Scientist: The target is a phenylacetic acid degradation-related protein from Brachyspira.

Its sequence is: MQENVYKRLSDIFCKQDFLNFIDCKLEEADVGRVVISLENKKEFSQALGFMHGGMVATMLDTASGFAAFSVLEEGNHVVTSDLKINYLRPVVCKKVRCIGEVLKAGKNLIVVEASVLDEENKILAKMLGTMVVVPNSYNNKGDR

The starting antibody Fv is: VH: QITLKESGPTLVKPTQTLTLTCTVSGFNLAQYGVHWIRQPPGKALEWLGVIWGRGGTYYNAAFMSRLTITKDNSKNQVVLTMNNMDPVDTATYYCARTSVGYSGFVYWGQGTLVTVSS VL: DIQMTQSPSSLSASVGDRVTITCKASQDIRNRLAWYQQKPGKAPKLLIYDASKRYTGVPDRFSGSGYGTDFTFTISSLQPEDIATYFCQQGYGGTYTFGQGTKLEIK

The predicted pose of the binder on its target:
């Protein structure tokens, strides 16, 4: 039987109002690995015309959070405990990919990493983070 | 320059297994997923499945019992295997790739017509 | 499973005419809809993505609109080279479904 994680992640991803608002797309979903994308917009810019570091962090948190979610038992959810981000290059390209991966899945904590890439696959930012496993108490709505 | 090209037999007998190869150029198979899509003559396109950059697969539920997609990154090849072919499986078979941030398939192979008949 | 209902199934128009084709999704797909042109014996070409954005190099006579379930594709002034089948495709929720197509002919 094929892995249902792609379907489950997709159903949750496409219903999130914030991700729809920024037009973030789920490109790939596999157990322990998620790829998302974002088209750059003027509204995402900081004072020098680069993508705001908070928007880069949004990409990293989203990709790594969904990667962590993909290894959970059904009915459980994750929330972010911490992210450590290295901003390596300014984001000025039209489109970015963000790859989130699970490094270690424990019962209560999931260690994740993520990278933001430009269209030439150059790394623009790198992150190491921790997700906390919590019971899913919102299953009647399907929201985060 | 990104290209995809399908190759394989053009005629298959009922119950036989179809094997098609998609040869890609201009991108790294370890970093991008490749999709298989078919079109029966005069009918709508049907998405069959995808193989992701890391080798995970996801198939259309209607075909998943007889469909396998594999790849060899070093050969730039993605392989479709479909068991128990039937005349209704007669179609042009395409491999295709999305482009980052687009909601559609940007890169298509030329397609290969596979006829299933006795 | 998300169904795409496209209309009309065929259409005949004169050069210079405005042509409109519609797709209806069986559920809310946001803006995750694409439009393609396919000529006989050829692979489809992407024209419109995210319901309303033209792909690179696509002439501005081609446009799309819609959000949610109802989507419209328009050719503002039909050209002879626009003879083709046109179809929509949803890419919402990790699956892909195609409309059955509209065969466009010139009178």

Where is the site?

Colleague: It spans helices, strands and loops rich in charged residues. All structures and outcomes here are computed, with nothing measured experimentally. Numbering runs sequentially along each chain, rather than following an antibody scheme.

Scientist: What does phenylalanine in place of heavy-chain Trp52 do?

Colleague: It is predicted to strengthen binding, and this design becomes the incumbent. Tryptophan rests against target Tyr6, Glu27 and Glu28; phenylalanine keeps Tyr6 and Glu28, while light-chain Arg30 gains a salt bridge to target Asp17. The smaller ring may let the antibody settle better.

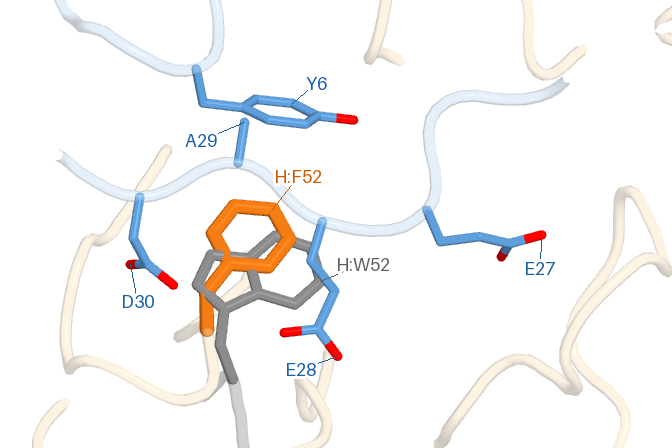
Phenylalanine (orange) in place of heavy-chain Trp52 (gray), with target Tyr6, Glu27 and Glu28 (blue). These views use one predicted model apiece and draw its polar contacts as dashes; only those that persist from model to model count as bonds in the text.

Scientist: And glutamate in place of heavy-chain Tyr58, with tyrosine in place of light-chain Arg30?

Colleague: Predicted binding is much weaker. Heavy-chain Tyr58 lies against target Asn4, Tyr6 and Lys7, while light-chain Arg30 contacts target Asp17 and Asn20. The new design cannot be placed reliably, and this pairing doesn't separate the two effects.

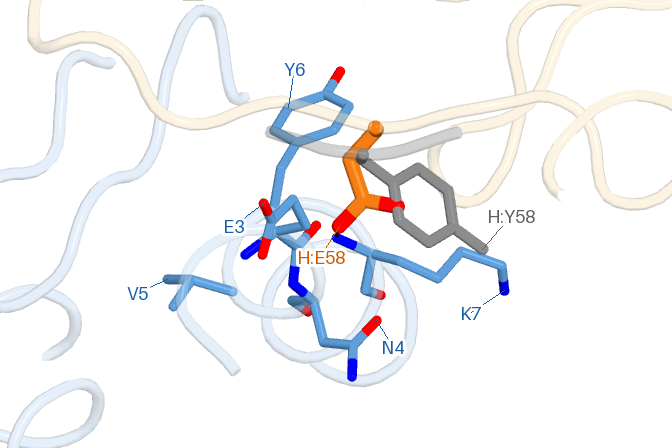
Glutamate in place of heavy-chain Tyr58, with target Asn4, Tyr6 and Lys7.

Scientist: Histidine in place of light-chain Asn31?

Colleague: That is predicted to weaken binding greatly. Asparagine hydrogen-bonds to target Asp23. The bulkier ring may not fit that geometry, though no dependable structure emerges to confirm it.

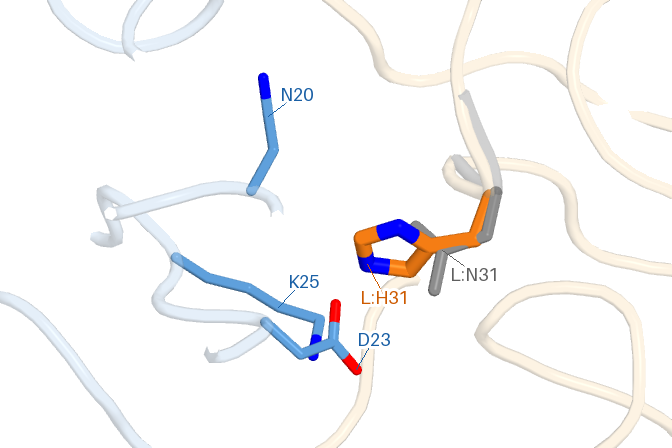
Histidine in place of light-chain Asn31, overlaid on the incumbent's pose, with target Asn20, Asp23 and Lys25.

Scientist: Asparagine in place of heavy-chain Phe52?

Colleague: Predicted binding is far weaker, and the placement uncertain. A small polar amide probably cannot reproduce the ring's packing against target Tyr6 and Glu28.

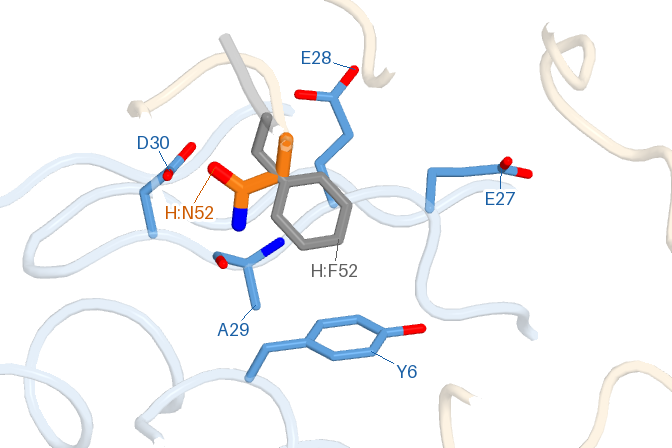
Asparagine in place of heavy-chain Phe52, overlaid on the incumbent's pose, with target Tyr6 and Glu28.

Scientist: What about arginine in place of heavy-chain Tyr58?

Colleague: It is predicted to weaken binding sharply, leaving no trustworthy arrangement. A flexible, charged side chain seems a poor substitute for tyrosine's flat face against target Asn4, Tyr6 and Lys7.

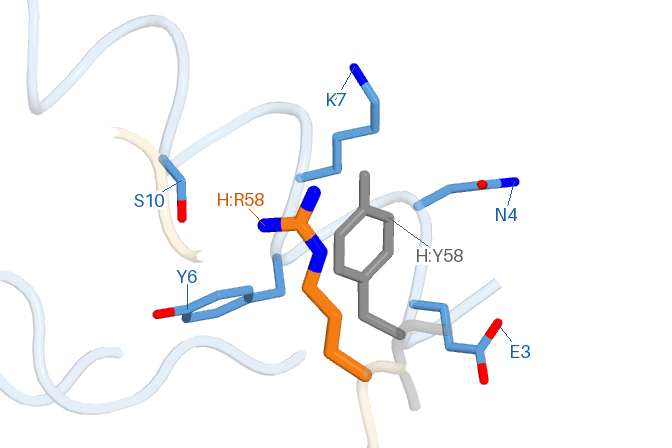
Arginine in place of heavy-chain Tyr58, with target Asn4, Tyr6 and Lys7.

Scientist: Alanine in place of heavy-chain Arg54?

Colleague: Predicted binding is weaker. Arginine lies along target Arg33 and forms a salt bridge with target Glu101. With alanine the antibody sits differently, and this residue touches target Glu27 instead, so the long side chain may help set the orientation.

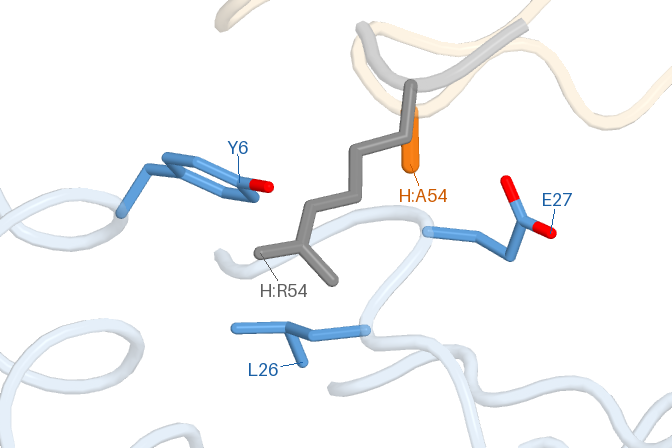
Alanine in place of heavy-chain Arg54, with the incumbent overlaid on the new pose, beside target Tyr6, Leu26 and Glu27.

Scientist: Histidine in place of heavy-chain Phe52?

Colleague: Here predicted binding is much weaker, with no reliable docking. Histidine is aromatic but more polar, which suggests that packing against target Tyr6 and Glu28 needs a hydrophobic ring.

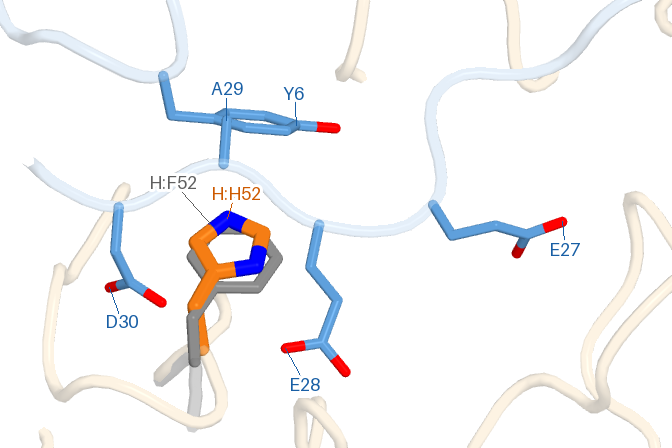
Histidine in place of heavy-chain Phe52, overlaid on the incumbent's pose, with target Tyr6 and Glu28.

Scientist: Glutamate in place of heavy-chain Arg54, together with threonine in place of heavy-chain Tyr58?

Colleague: The pair is predicted to weaken binding greatly, and the new contacts are unknown. One change reverses the charge facing target Glu101; the other removes the ring beside target Tyr6. Either or both could be responsible.

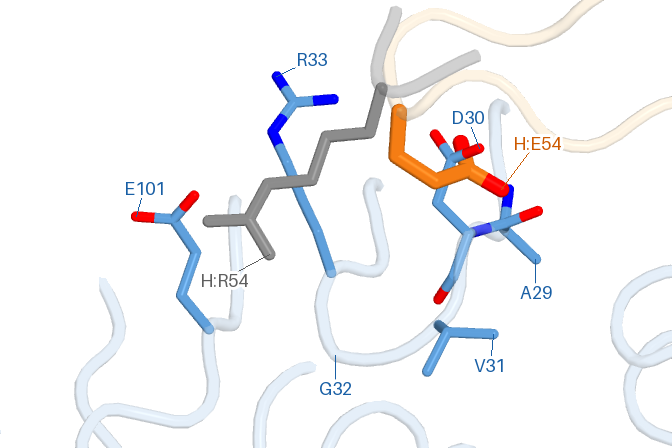
Glutamate in place of heavy-chain Arg54, overlaid on the incumbent's pose, with target Arg33 and Glu101.

Scientist: Glutamate in place of heavy-chain Gly53?

Colleague: Predicted binding is about the same, so the incumbent stays. Glutamate keeps the backbone hydrogen bond to target Glu28 and adds salt bridges to target Arg33 and Arg97. However, it brings negative charge against that same Glu28, and light-chain Arg30 loses its bridge to target Asp17. Gains and costs may cancel.

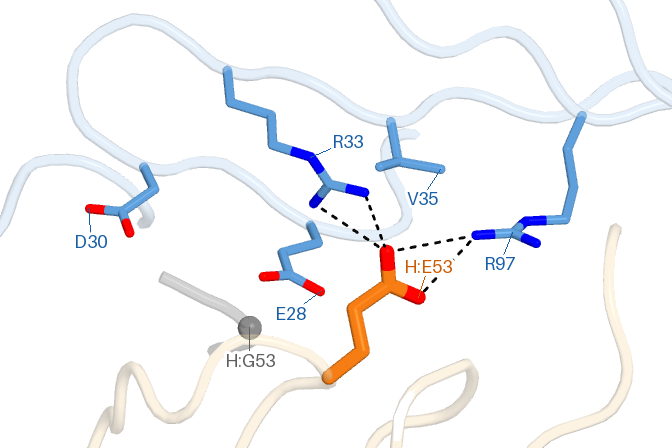
Glutamate in place of heavy-chain Gly53, with target Glu28, Arg33 and Arg97.

Scientist: Glutamine in place of heavy-chain Tyr58, plus tyrosine in place of light-chain Asp50?

Colleague: Predicted binding is far weaker. The changes remove the heavy-chain ring beside target Tyr6 and the light-chain salt bridge to target Lys25. The antibody shifts, with the glutamine meeting target Asn121 and the new tyrosine meeting target Leu103. Neither change can be singled out.

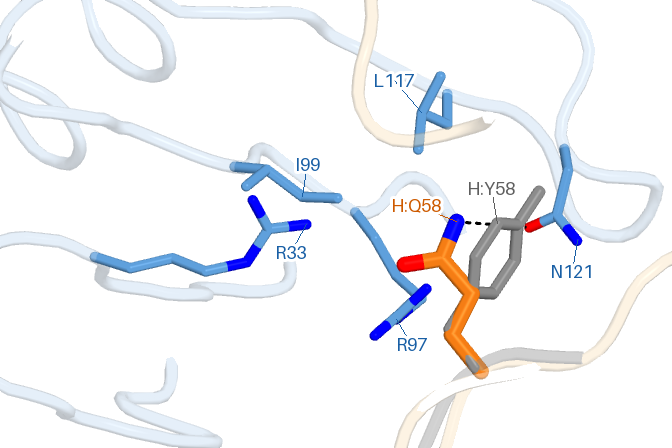
Glutamine in place of heavy-chain Tyr58, with the incumbent overlaid on the new pose, beside target Arg97 and Asn121.

Scientist: Tryptophan in place of heavy-chain Tyr58?

Colleague: This is predicted to weaken binding severely, and no convincing complex forms in the model. Aromatic character alone apparently isn't enough: the surface at target Asn4, Tyr6 and Lys7 seems to suit tyrosine's particular shape.

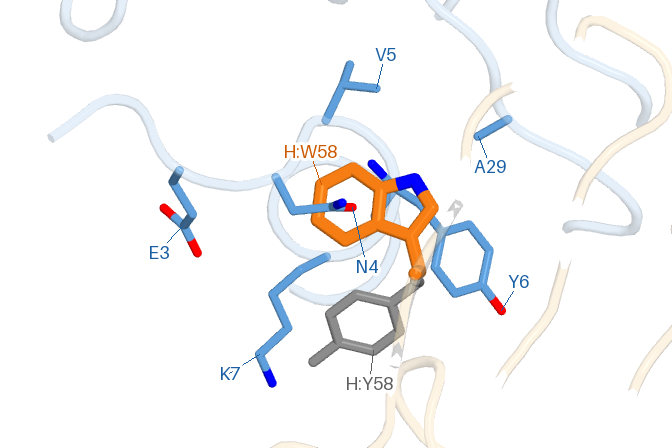
Tryptophan in place of heavy-chain Tyr58, overlaid on the incumbent's pose, with target Asn4, Tyr6 and Lys7.

Scientist: Tyrosine in place of light-chain Arg30, by itself?

Colleague: Predicted binding is stronger, making this the incumbent. Tyrosine gives up the salt bridge to target Asp17 but stays against target Asn20. Its ring may pack better, though the contacts don't establish why. This points to glutamate at heavy-chain position 58 as the likely problem in the earlier pairing.

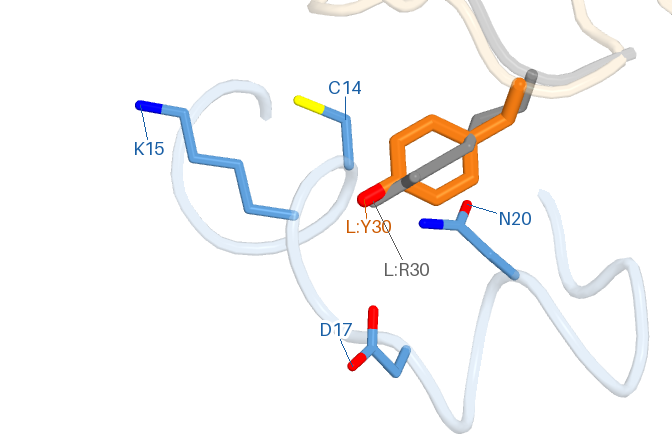
Tyrosine in place of light-chain Arg30, with target Asp17 and Asn20.

Scientist: Leucine in place of light-chain Tyr92?

Colleague: That is predicted to weaken binding. Both side chains touch target Cys14, but only tyrosine hydrogen-bonds to its backbone. Leucine lacks a hydroxyl, which plausibly explains the loss.

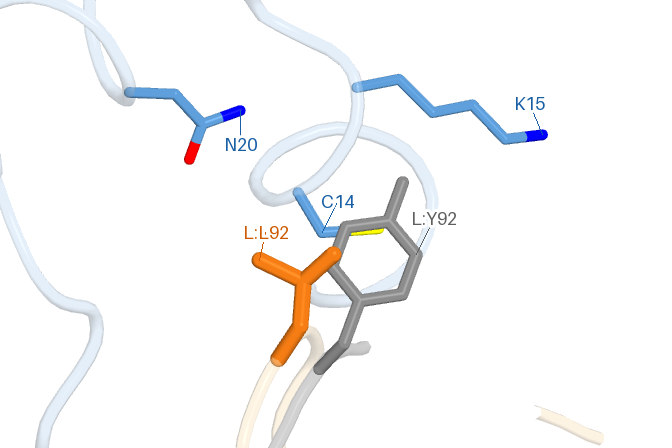
Leucine in place of light-chain Tyr92, with target Cys14, Lys15 and Asn20.

Scientist: Serine in place of heavy-chain Gly53, with lysine in place of light-chain Asn31?

Colleague: Together they are predicted to strengthen binding, and both enter the incumbent. Serine keeps the backbone bond to target Glu28 and adds hydrogen bonds to target Glu28 and Arg33. Lysine turns the hydrogen bond with target Asp23 into a salt bridge, although target Lys41 is close. These gains apparently outweigh lost contacts from heavy-chain Arg54 and Gly56 to target Asp30, but each change's share is unknown.

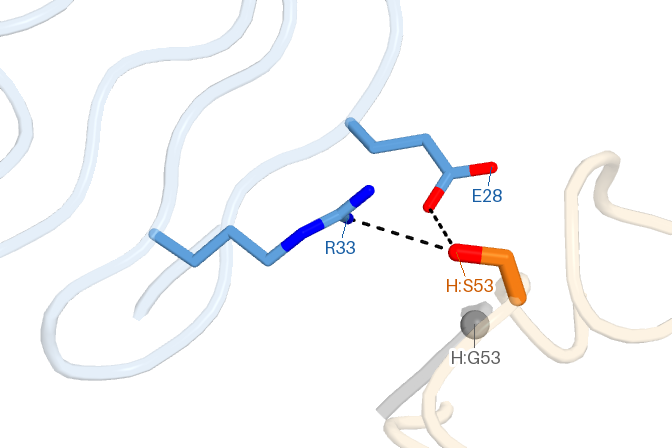
Serine in place of heavy-chain Gly53, with target Glu28 and Arg33.

Scientist: Glutamate in place of heavy-chain Tyr32, and arginine in place of heavy-chain Thr98?

Colleague: Predicted binding is essentially unchanged, so neither is kept. The old residues only graze the target, whereas glutamate forms a salt bridge with target Arg97 and arginine with target Glu27. Light-chain Lys53 loses its bridge to target Asp23, and that, plus the cost of stripping water from charges, may offset the gains.

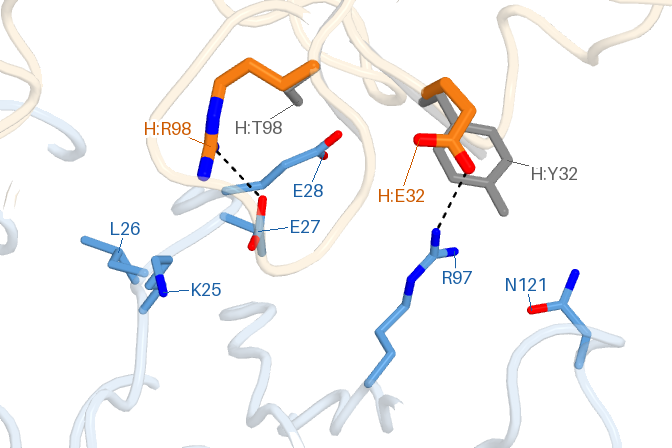
Glutamate in place of heavy-chain Tyr32 and arginine in place of heavy-chain Thr98, with target Glu27 and Arg97.

Scientist: And leucine in place of light-chain Tyr92 on the present incumbent?

Colleague: Again predicted binding is weaker. Contact with target Cys14 survives while the hydrogen bond to its backbone disappears, supporting the same reading.

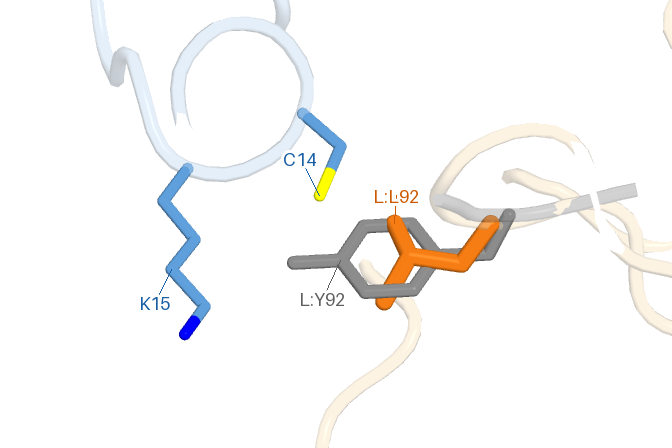
Leucine in place of light-chain Tyr92, with target Cys14 and Lys15.

Scientist: Which design is best overall?

Colleague: The one carrying heavy-chain Phe52 and Ser53 with light-chain Tyr30 and Lys31. Its predicted binding is much stronger than the starting design's, and its interface is modelled with confidence.

Its sequence is: VH: QITLKESGPTLVKPTQTLTLTCTVSGFNLAQYGVHWIRQPPGKALEWLGVIFSRGGTYYNAAFMSRLTITKDNSKNQVVLTMNNMDPVDTATYYCARTSVGYSGFVYWGQGTLVTVSS VL: DIQMTQSPSSLSASVGDRVTITCKASQDIYKRLAWYQQKPGKAPKLLIYDASKRYTGVPDRFSGSGYGTDFTFTISSLQPEDIATYFCQQGYGGTYTFGQGTKLEIK

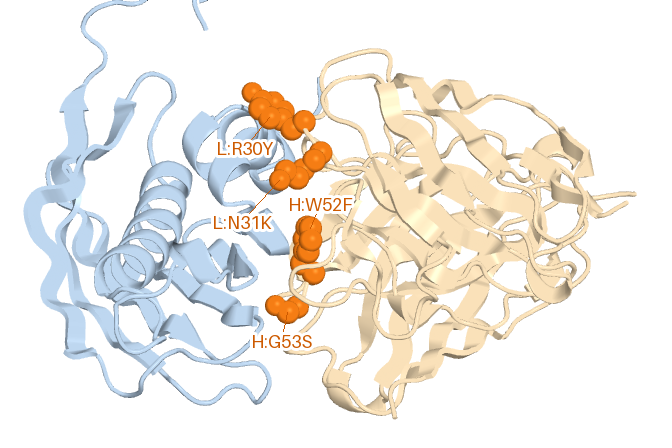
The final complex, with the target pale blue, the antibody pale orange and the changed side chains as orange spheres.

Scientist: So what does this target want from a binder?

Colleague: The predictions favor two heavy-chain rings against target Tyr6: phenylalanine at 52 and tyrosine at 58. They also favor light-chain tyrosines at 30, against target Asn20, and at 92, bonding to target Cys14. Small, polar heavy-chain Ser53 and positive light-chain Lys31 are favored as a pair, and heavy-chain Arg54 appears worth keeping, even though its salt bridge is absent from the final model.

That model also retains backbone bonds from heavy-chain Gly101 to target Lys25 and Glu27, and salt bridges from light-chain Asp50 to target Lys25 and from light-chain Lys53 to target Asp23 and Glu39, none tested alone.

The predictions argue against polar residues at heavy-chain 52, replacing heavy-chain Tyr58, histidine at light-chain 31 and leucine at light-chain 92. Extra salt bridges alone promise no gain: even on this charged surface, well-fitted rings seem to matter most.